# Editing a nanobody against a bacterial ATP-binding protein

The target is an ATP-binding protein from the PVC group of bacteria, possibly one domain of a longer chain. Its site is a mostly helical surface with adjoining loops, mixing hydrophobic and charged side chains. The binder is a 112-residue nanobody (VHH). None of these designs has been made or assayed, so all structures and outcomes are computed.

Target sequence: MSTEPSKVFEKRFQNRLAELGHATEEAMHFIEENGIRGQAVYAVNLAIEEMATNILKYGYDDDAAHEIFLRMELYVGHLVVVLEDDGHEFNPLDAPAPNVSLSAEKRELGGLGICLVRKFAEQMRYERLNGRNRLTITIRC

Starting nanobody: EVQLVESGGGLVQAGGSLRLSCVASGIELGNYLNAWYRQPPGNERDWVATINRYGSEEADSVKGRFTVSRDNAKNTLYLQMNSLEPEDTATYYCWDDDNRIWGQGTLVTVSS

Predicted structure:
Amino acid sequence: MSTEPSKVFEKRFQNRLAELGHATEEAMHFIEENGIRGQAVYAVNLAIEEMATNILKYGYDDDAAHEIFLRMELYVGHLVVVLEDDGHEFNPLDAPAPNVSLSAEKRELGGLGICLVRKFAEQMRYERLNGRNRLTITIRC
Amino acid sequence: EVQLVESGGGLVQAGGSLRLSCVASGIELGNYLNAWYRQPPGNERDWVATINRYGSEEADSVKGRFTVSRDNAKNTLYLQMNSLEPEDTATYYCWDDDNRIWGQGTLVTVSS
């Protein structure tokens, strides 16, 4: 019981903004139905939106449809969010932290959305396996 | 040319209010995350507030006093700052996550 999720959400969607919007809405519905409240709700939304948007912007060089996989696992005291794609290798944990000693233009490559997700997440892990990026985000709830 | 331009900063007494604006040009706000950060003198840039298409959040230190909002018709991000305290003194920057750019900042000085 304690080592397995009590509830699981899964969604596959194409790398398009409208598709991301629908998947996010469904994911947030799952969060509400399972009684998650407070800052955790914002954190889950931010994690999905910012990380999936990065896949949309940086994952592919073409205009073809590509599939993104979203999974959420609910445990006692925390939620695990998993995003997977088969795009270009990109580890968001390599993004630089905000630094005010440099001009804003020189730091633009770091992505402050990623930094905000790291601020609210309990843990983030990245792995590249079998041609797929997998990002795992743990959020206290 | 793509840029963000903050305005509305200045000198204000403790307890006062200011409304900051960030006007975007060359890009369209509204589909992605926008944020306000601030850099107090001699310190690192610190998160103040975020807004995306699903909601907004303000940092605990300013919650209830500051409100982030966005007007898509005017392509402008706002920060309404009420009940200002000397600790709010900083240069305030807006951020657009889609294009990964900062504005140049607007200075807010809160006198005791």
């Amino acid at each position: 019981m304690s080592t397995e999720p009590s509830k699981v959400f899964e969604k596959r969607f194409q790398n398009r903004l409208a598709e991301l919007g629908h998947a996010t809405e469904e994911a947030m519905h799952f969060i509400e139905e399972n009684g998650i409240r407070g800052q955790a709700v914002y954190a889950v939304n931010l994690a999905i939106e910012e990380m999936a948007t990065n896949i949309l912007k940086y994952g592919y060089d073409d205009d073809a449809a590509h599939e993104i996989f979203l999974r959420m696992e609910l445990y006692v005291g925390h939620l695990v969010v998993v995003l997977e794609d088969d795009g270009h290798e990109f580890n968001p944990l390599d993004a630089p932290a905000p630094n005010v000693s440099l001009s804003a233009e020189k730091r633009e490559l770091g992505g402050l959305g990623i930094c905000l997700v790291r601020k609210f997440a309990e843990q983030m892990r990245y792995e590249r396996l079998n041609g797929r990026n997998r990002l795992t985000i743990t959020i206290r709830c | 040319e793509v840029q963000l331009v903050e305005s509305g900063g200045g000198l204000v007494q403790a307890g006062g209010s200011l409304r900051l604006s960030c006007v975007a040009s060359g890009i369209e706000l509204g589909n992605y995350l926008n944020a306000w950060y601030r850099q107090p003198p001699g310190n690192e840039r610190d998160w103040v507030a975020t807004i995306n298409r699903y909601g907004s959040e303000e940092a605990d230190s300013v919650k209830g006093r500051f409100t982030v909002s966005r007007d898509n018709a005017k392509n402008t991000l706002y920060l309404q700052m009420n009940s200002l305290e000397p600790e709010d003194t900083a240069t305030y920057y807006c951020w657009d996550d889609d294009n990964r750019i900062w504005g140049q900042g607007t200075l807010v000085t809160v006198s005791s």

Numbering is sequential along each chain and follows no antibody scheme. Every edit is to the binder and is judged against the running best, initially the starting nanobody.

## Trial 1: R53H

R53H is predicted to be neutral. The binder's Arg53, in CDR2, has no lasting contact with the target, and histidine only grazes target Glu49. Small gains elsewhere, such as binder Tyr32 settling against target Leu17, bring no clear advantage. The starting design remains the running best.

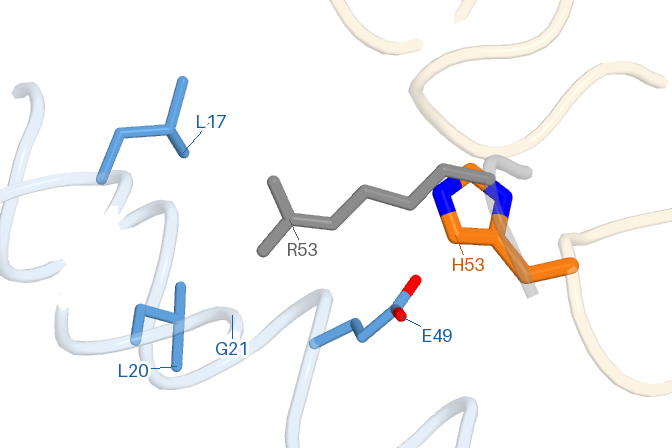
R53H near target Leu17, Leu20, Gly21 and Glu49, with the old side chain gray, the new one orange and target residues blue. Here and below, any dashes link polar atoms that lie close in one sampled model; some don't hold up in repeat predictions, and the text doesn't count them.

## Trial 2: R53F

With R53F, predicted affinity falls. The arginine has no steady contact to lose, and the variant cannot be placed reliably, so the contacts offer no explanation. Perhaps a polar side chain is more comfortable near the target's glutamates. Arg53 stays.

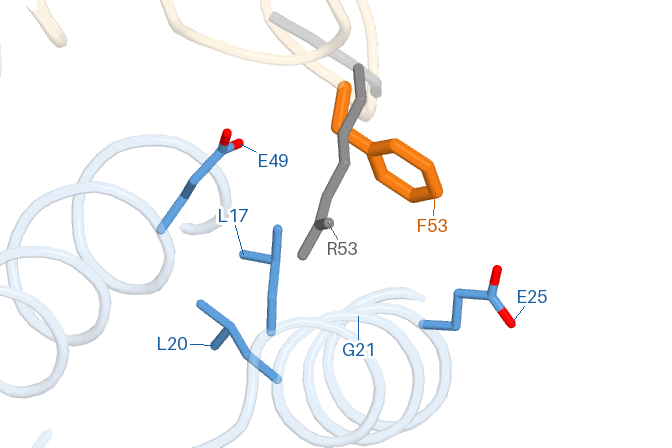
R53F with target Leu17, Gly21, Glu25 and Glu49.

## Trial 3: E57S

E57S is predicted to be tolerated, with no real gain. The binder's Glu57, in CDR2, rests against target Tyr42, and the smaller, uncharged serine does the same. That contact apparently needs neither a long side chain nor a charge. The edit is not kept.

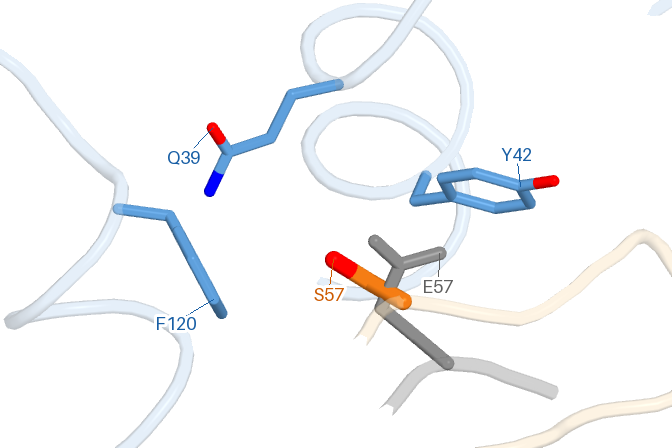
E57S with target Gln39, Tyr42 and Phe120.

## Trial 4: T50H + E57Y + W95Y

T50H + E57Y + W95Y is predicted to be damaging. In the running best, CDR2's Thr50 hydrogen-bonds to target Tyr42 and touches target Leu116, Glu57 also meets that tyrosine, and CDR3's Trp95 covers target Gly111 and Leu112. The variant has no dependable binding position. Two new rings near target Tyr42 might crowd it, but no edit can be singled out, and all are dropped.

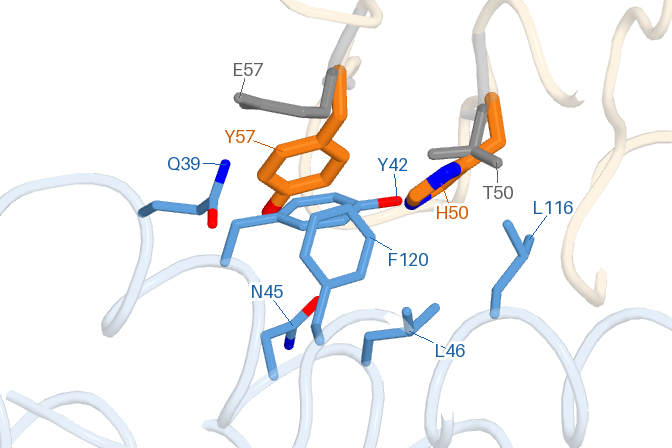
E57Y and T50H, with the variant laid onto the earlier design's pose, near target Tyr42, Leu46, Leu116 and Phe120.

## Trial 5: Y32G + L33F + Y54R

For Y32G + L33F + Y54R, predicted affinity is lower. In CDR1, the original Tyr32 brushes target Leu17, while Leu33 sits against target Leu46 and Leu116. In CDR2, Tyr54 lies against target Asn45. The variant's placement is too uncertain to show what replaces these contacts, and it is discarded.

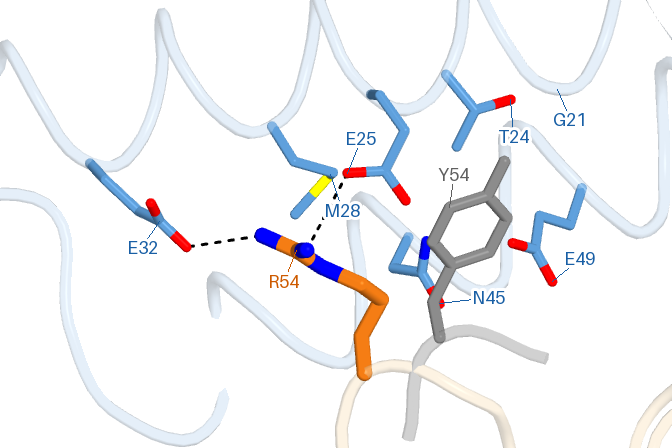
Y54R among target Glu25, Met28, Glu32, Asn45 and Glu49.

## Trial 6: Y54R

Y54R alone is predicted to be deleterious. Arginine might seem a good match for the nearby target glutamates, but it replaces the ring lying against target Asn45, and no reliable complex emerges. The tyrosine's shape may matter more here than an opposite charge. Tyr54 stays.

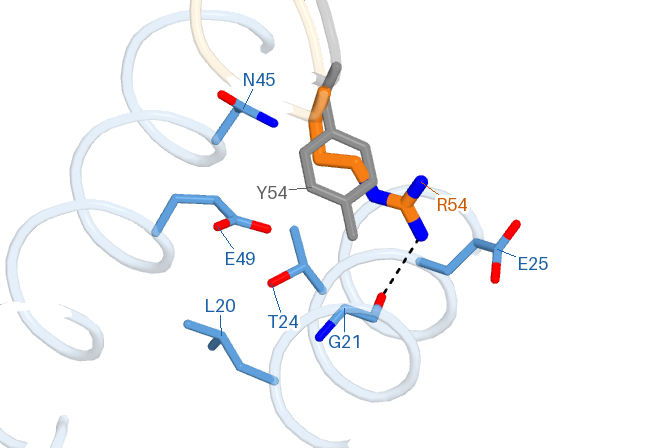
Y54R with target Thr24, Glu25, Asn45 and Glu49.

## Trial 7: Y32G

Under Y32G alone, predicted affinity falls, and the binding position is again uncertain. Binder Tyr32's faint contact with target Leu17 hardly explains this, though glycine could also loosen CDR1. Tyr32 is retained. Two of the edits in trial 5 are thus each unfavorable alone, leaving the effect of L33F unknown.

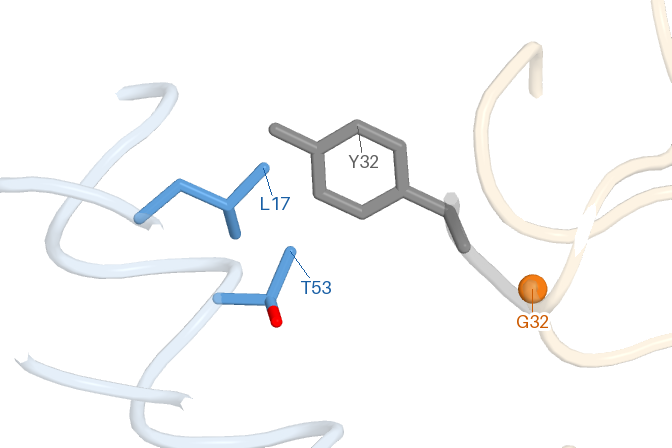
Y32G beside target Leu17 and Thr53.

## Trial 8: N31G + D98L + R100E

With N31G + D98L + R100E, predicted affinity rises sharply. In CDR3, the binder's Arg100 hydrogen-bonds to target Asn54 and Tyr58 but puts a positive charge beside target Lys57. Glu100 turns that repulsion into a salt bridge, still bonds to target Tyr58, and lies against target Arg107.

Binder Leu98 keeps the aspartate's backbone hydrogen bond to target Lys57 and adds hydrophobic contact with target Leu17. In CDR1, Gly31 skims target Glu49, where asparagine has no steady partner. The nanobody also shifts, and its Tyr54 reaches target Val41.

Better charge matching and added packing are plausible causes, although the edits cannot be credited separately. All three enter the running best.

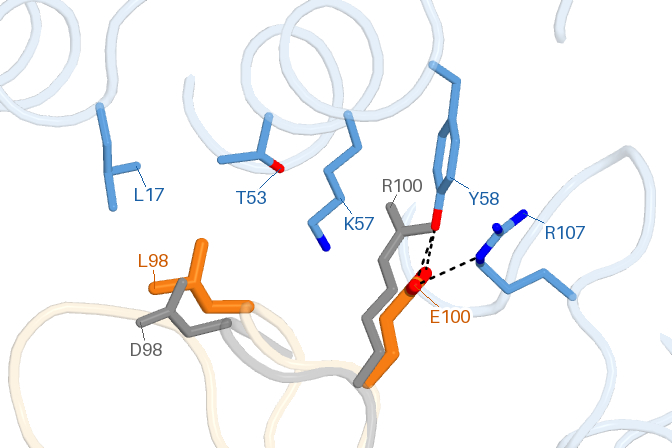
R100E and D98L, with the old binder laid onto the new pose, near target Leu17, Thr53, Lys57, Tyr58 and Arg107.

## Trial 9: R53G + Y54M + D97E

R53G + Y54M + D97E is predicted to be highly damaging. Gly53 gives up the arginine's light contacts with target Glu25 and Asn45. Binder Tyr54 now spans target Met28, Val41 and Asn45, and methionine misses the valine. In CDR3, Glu97 keeps the aspartate's backbone bond to target Lys57 but presses against the similarly charged target Glu50. The binder also moves. Any of these changes could contribute, and none is kept.

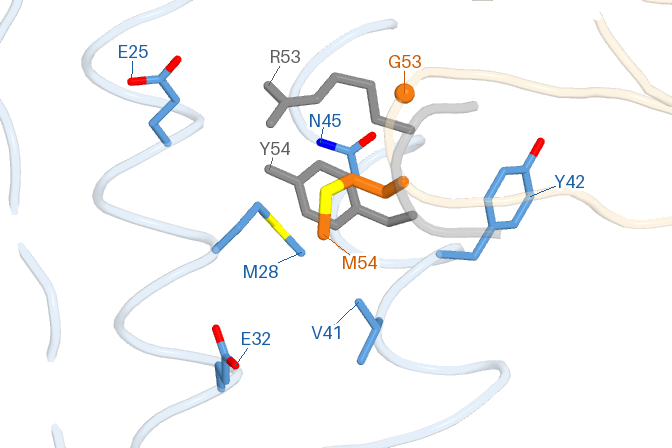
Y54M and R53G with target Glu25, Met28, Val41 and Asn45.

## Trial 10: T50I + Y54L + E57D

For T50I + Y54L + E57D, predicted affinity is much lower. Ile50 touches target Tyr42, Leu116 and Phe120 but lacks threonine's hydroxyl for bonding to the tyrosine. Leu54 loses target Val41. Binder Glu57 hydrogen-bonds to target Gln39 and leans on target Tyr42 and Phe120, whereas Asp57 here only brushes target Gln39, Lys119 and Phe120. Extra hydrophobic contact apparently fails to cover these losses, and the set is dropped.

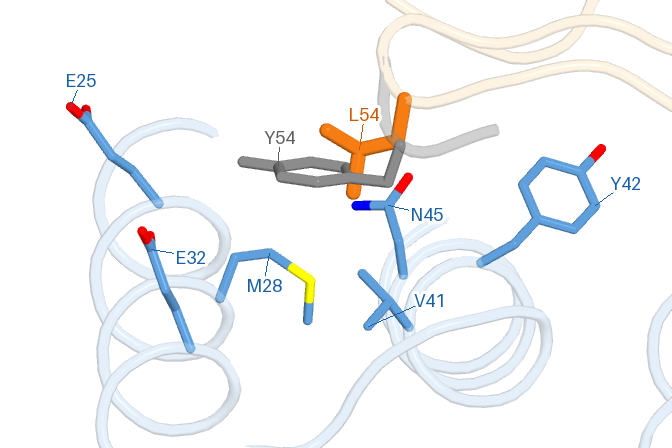
Y54L with target Met28, Val41, Tyr42 and Asn45.

## Trial 11: Y54N

Y54N is predicted to be strongly deleterious. Asparagine still meets target Met28 and Asn45, even adding a hydrogen bond to the latter, but it loses target Val41. This single edit suggests that a small polar group cannot replace the tyrosine's reach and broad surface. Binder Tyr54 stays.

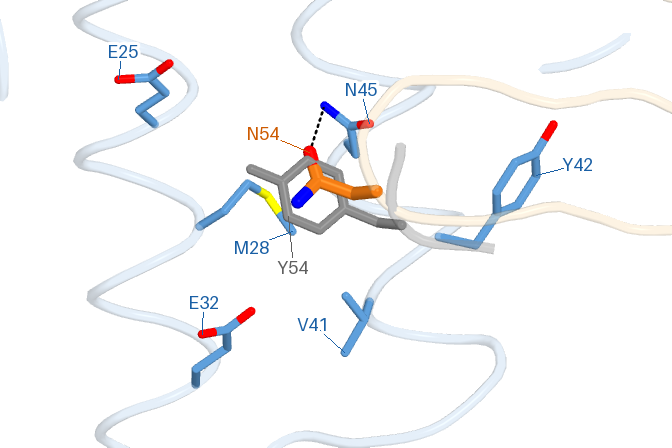
Y54N with target Met28, Glu32, Val41 and Asn45.

## Trial 12: E57D

E57D alone is predicted to be advantageous. Shorter by one methylene, the aspartate keeps contact with target Tyr42 and Phe120 and forms a salt bridge with target Lys119. The glutamate's hydrogen bond to target Gln39 goes, but the backbone of binder Ser56 picks up that partner.

A better-placed charge seems to outweigh the costs: binder Lys63 now lies near target Lys119, and framework residues Arg45 and Trp47 lose target Val100 and Phe120, respectively. E57D joins the running best. Its companions in trial 10 therefore probably account for the loss there.

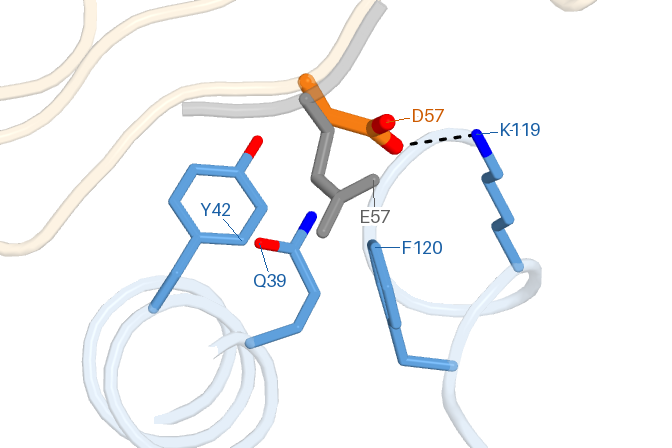
E57D with target Gln39, Tyr42, Lys119 and Phe120.

## Trial 13: T50Y

With T50Y, predicted affinity falls steeply. Tyrosine touches target Leu116 and Phe120 but loses threonine's hydrogen bond to target Tyr42. The nanobody shifts, separating its Asn52 from target Tyr42 and its Tyr54 from target Val41. The ring is probably too large for this spot and displaces the neighboring CDR2 contacts. Thr50 is retained.

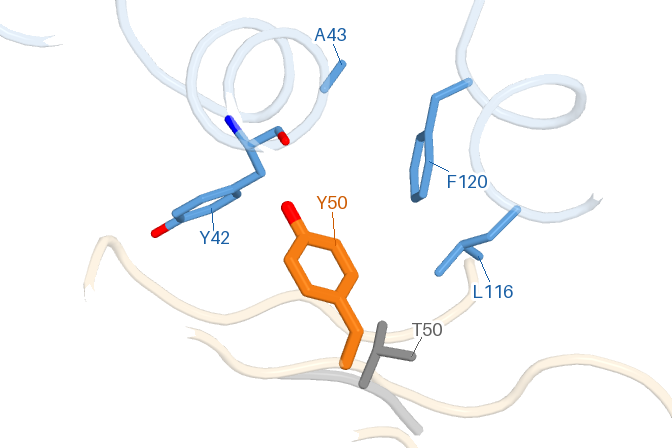
T50Y with target Tyr42, Ala43, Leu116 and Phe120.

## Trial 14: T50N + N52E + W95Y

T50N + N52E + W95Y is predicted to be severely damaging. Asn50 preserves the hydrogen bond to target Tyr42, and Tyr95 still meets target Leu112. In CDR2, Glu52 keeps asparagine's bond to target Asn45, but loses the one to target Tyr42's backbone and brings negative charge near target Glu49. Binder Tyr54 also slips off target Val41. Repulsion is a reasonable suspect, though it is not isolated. None of the edits is carried forward.

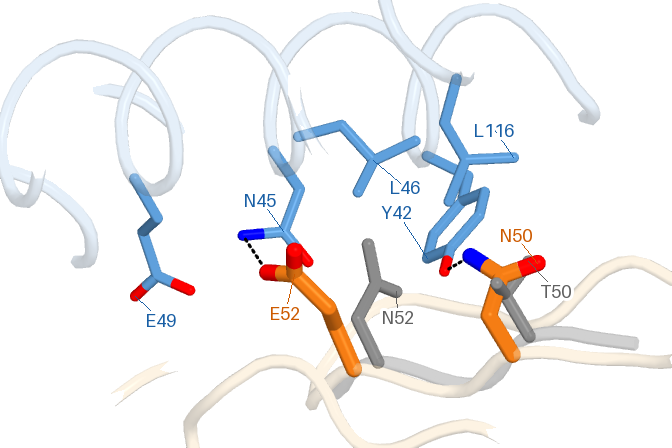
N52E and T50N with target Tyr42, Asn45, Leu46, Glu49 and Leu116.

## Trial 15: T50A + Y54F + D57F

For T50A + Y54F + D57F, predicted affinity is far lower. Ala50 cannot bond to target Tyr42 and scarcely reaches target Leu116. Phe54 touches target Thr24 but misses target Val41. Phe57 lies among target Tyr42, Leu46 and Phe120, giving up the salt bridge to target Lys119. Binder Asn52, Arg53 and Ser56 also lose polar links. Together, the edits seem to strip CDR2 of interactions that nonpolar contact cannot replace, and they are dropped.

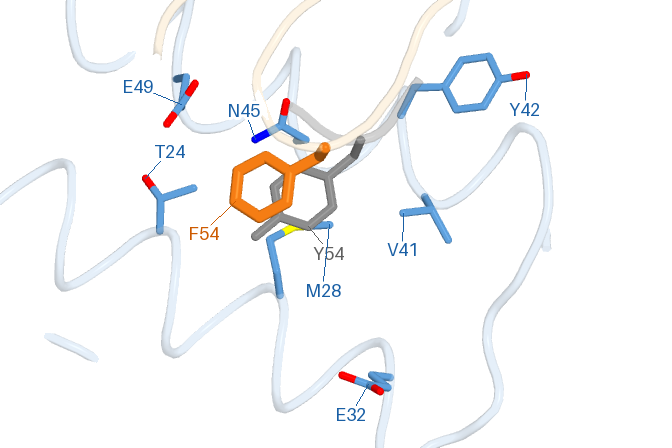
Y54F with target Thr24, Met28, Val41 and Asn45.

## Trial 16: S56T + D97E + N99G

Under S56T + D97E + N99G, predicted affinity falls. CDR2's Thr56 keeps the backbone bond to target Gln39. Glu97, like the aspartate, bonds through its backbone to target Lys57 and sits near target Glu50. Binder position 99, in CDR3, has no steady contact either way.

The edited residues' contacts thus explain little. Binder Leu98 loses its backbone bond to target Lys57, and framework Trp102 leaves target Arg107, perhaps because CDR3 rearranges. The running best is unchanged.

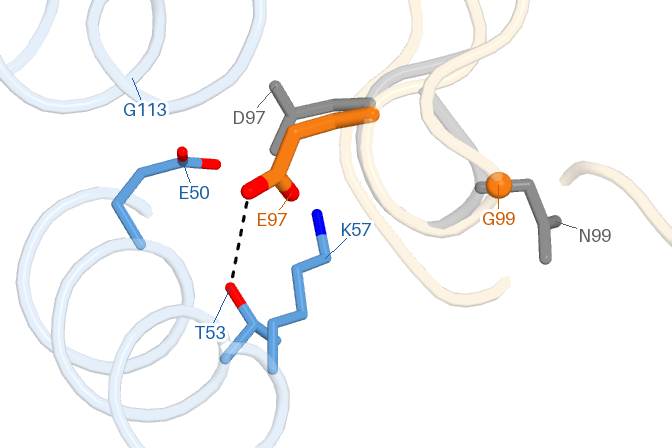
D97E and N99G near target Glu50, Thr53, Lys57 and Gly113.

## What the predictions favor at this site

The overall best is the design from trial 12, carrying N31G + E57D + D98L + R100E. Its predicted affinity is much higher than the starting nanobody's, and its interface is modelled with confidence.

Final nanobody: EVQLVESGGGLVQAGGSLRLSCVASGIELGGYLNAWYRQPPGNERDWVATINRYGSDEADSVKGRFTVSRDNAKNTLYLQMNSLEPEDTATYYCWDDLNEIWGQGTLVTVSS

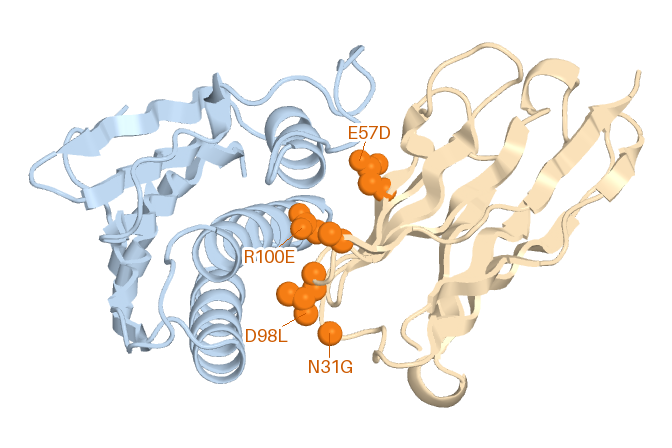
The whole final complex, with the target pale blue, the binder pale orange and side chains that differ from the start as orange spheres.

In CDR2, the predictions favor a small hydrogen-bonding Thr50 at target Tyr42, an uncharged Asn52 linking target Tyr42 and Asn45, and Tyr54 spanning target Met28, Val41 and Asn45. A short acidic Asp57 pairs with target Lys119, and Arg53 pairs with target Glu25.

In CDR3, they favor hydrophobic Leu98 against target Leu17 and Thr53, with acidic Glu100 beside target Lys57 and Tyr58. These arrive together with Gly31, so the support is for the set, and the final model shows Glu100 touching the lysine without the earlier salt bridge.

Aromatic and aliphatic side chains cover the remaining hydrophobic surface. Binder Tyr32 meets target Leu17, Leu33 meets target Leu46, Trp47 meets target Leu116, and Tyr37, Trp95 and Trp102 gather around target Leu112. Of these, only Tyr32 is tested by a single edit.

The clearest things to avoid in the binder are tyrosine at 50, arginine or asparagine at 54, glycine at 32 and phenylalanine at 53. On weaker evidence from combined edits, the predictions also disfavor positive charge beside target Lys57, added negative charge near target Glu49, and a longer acidic side chain near target Glu50.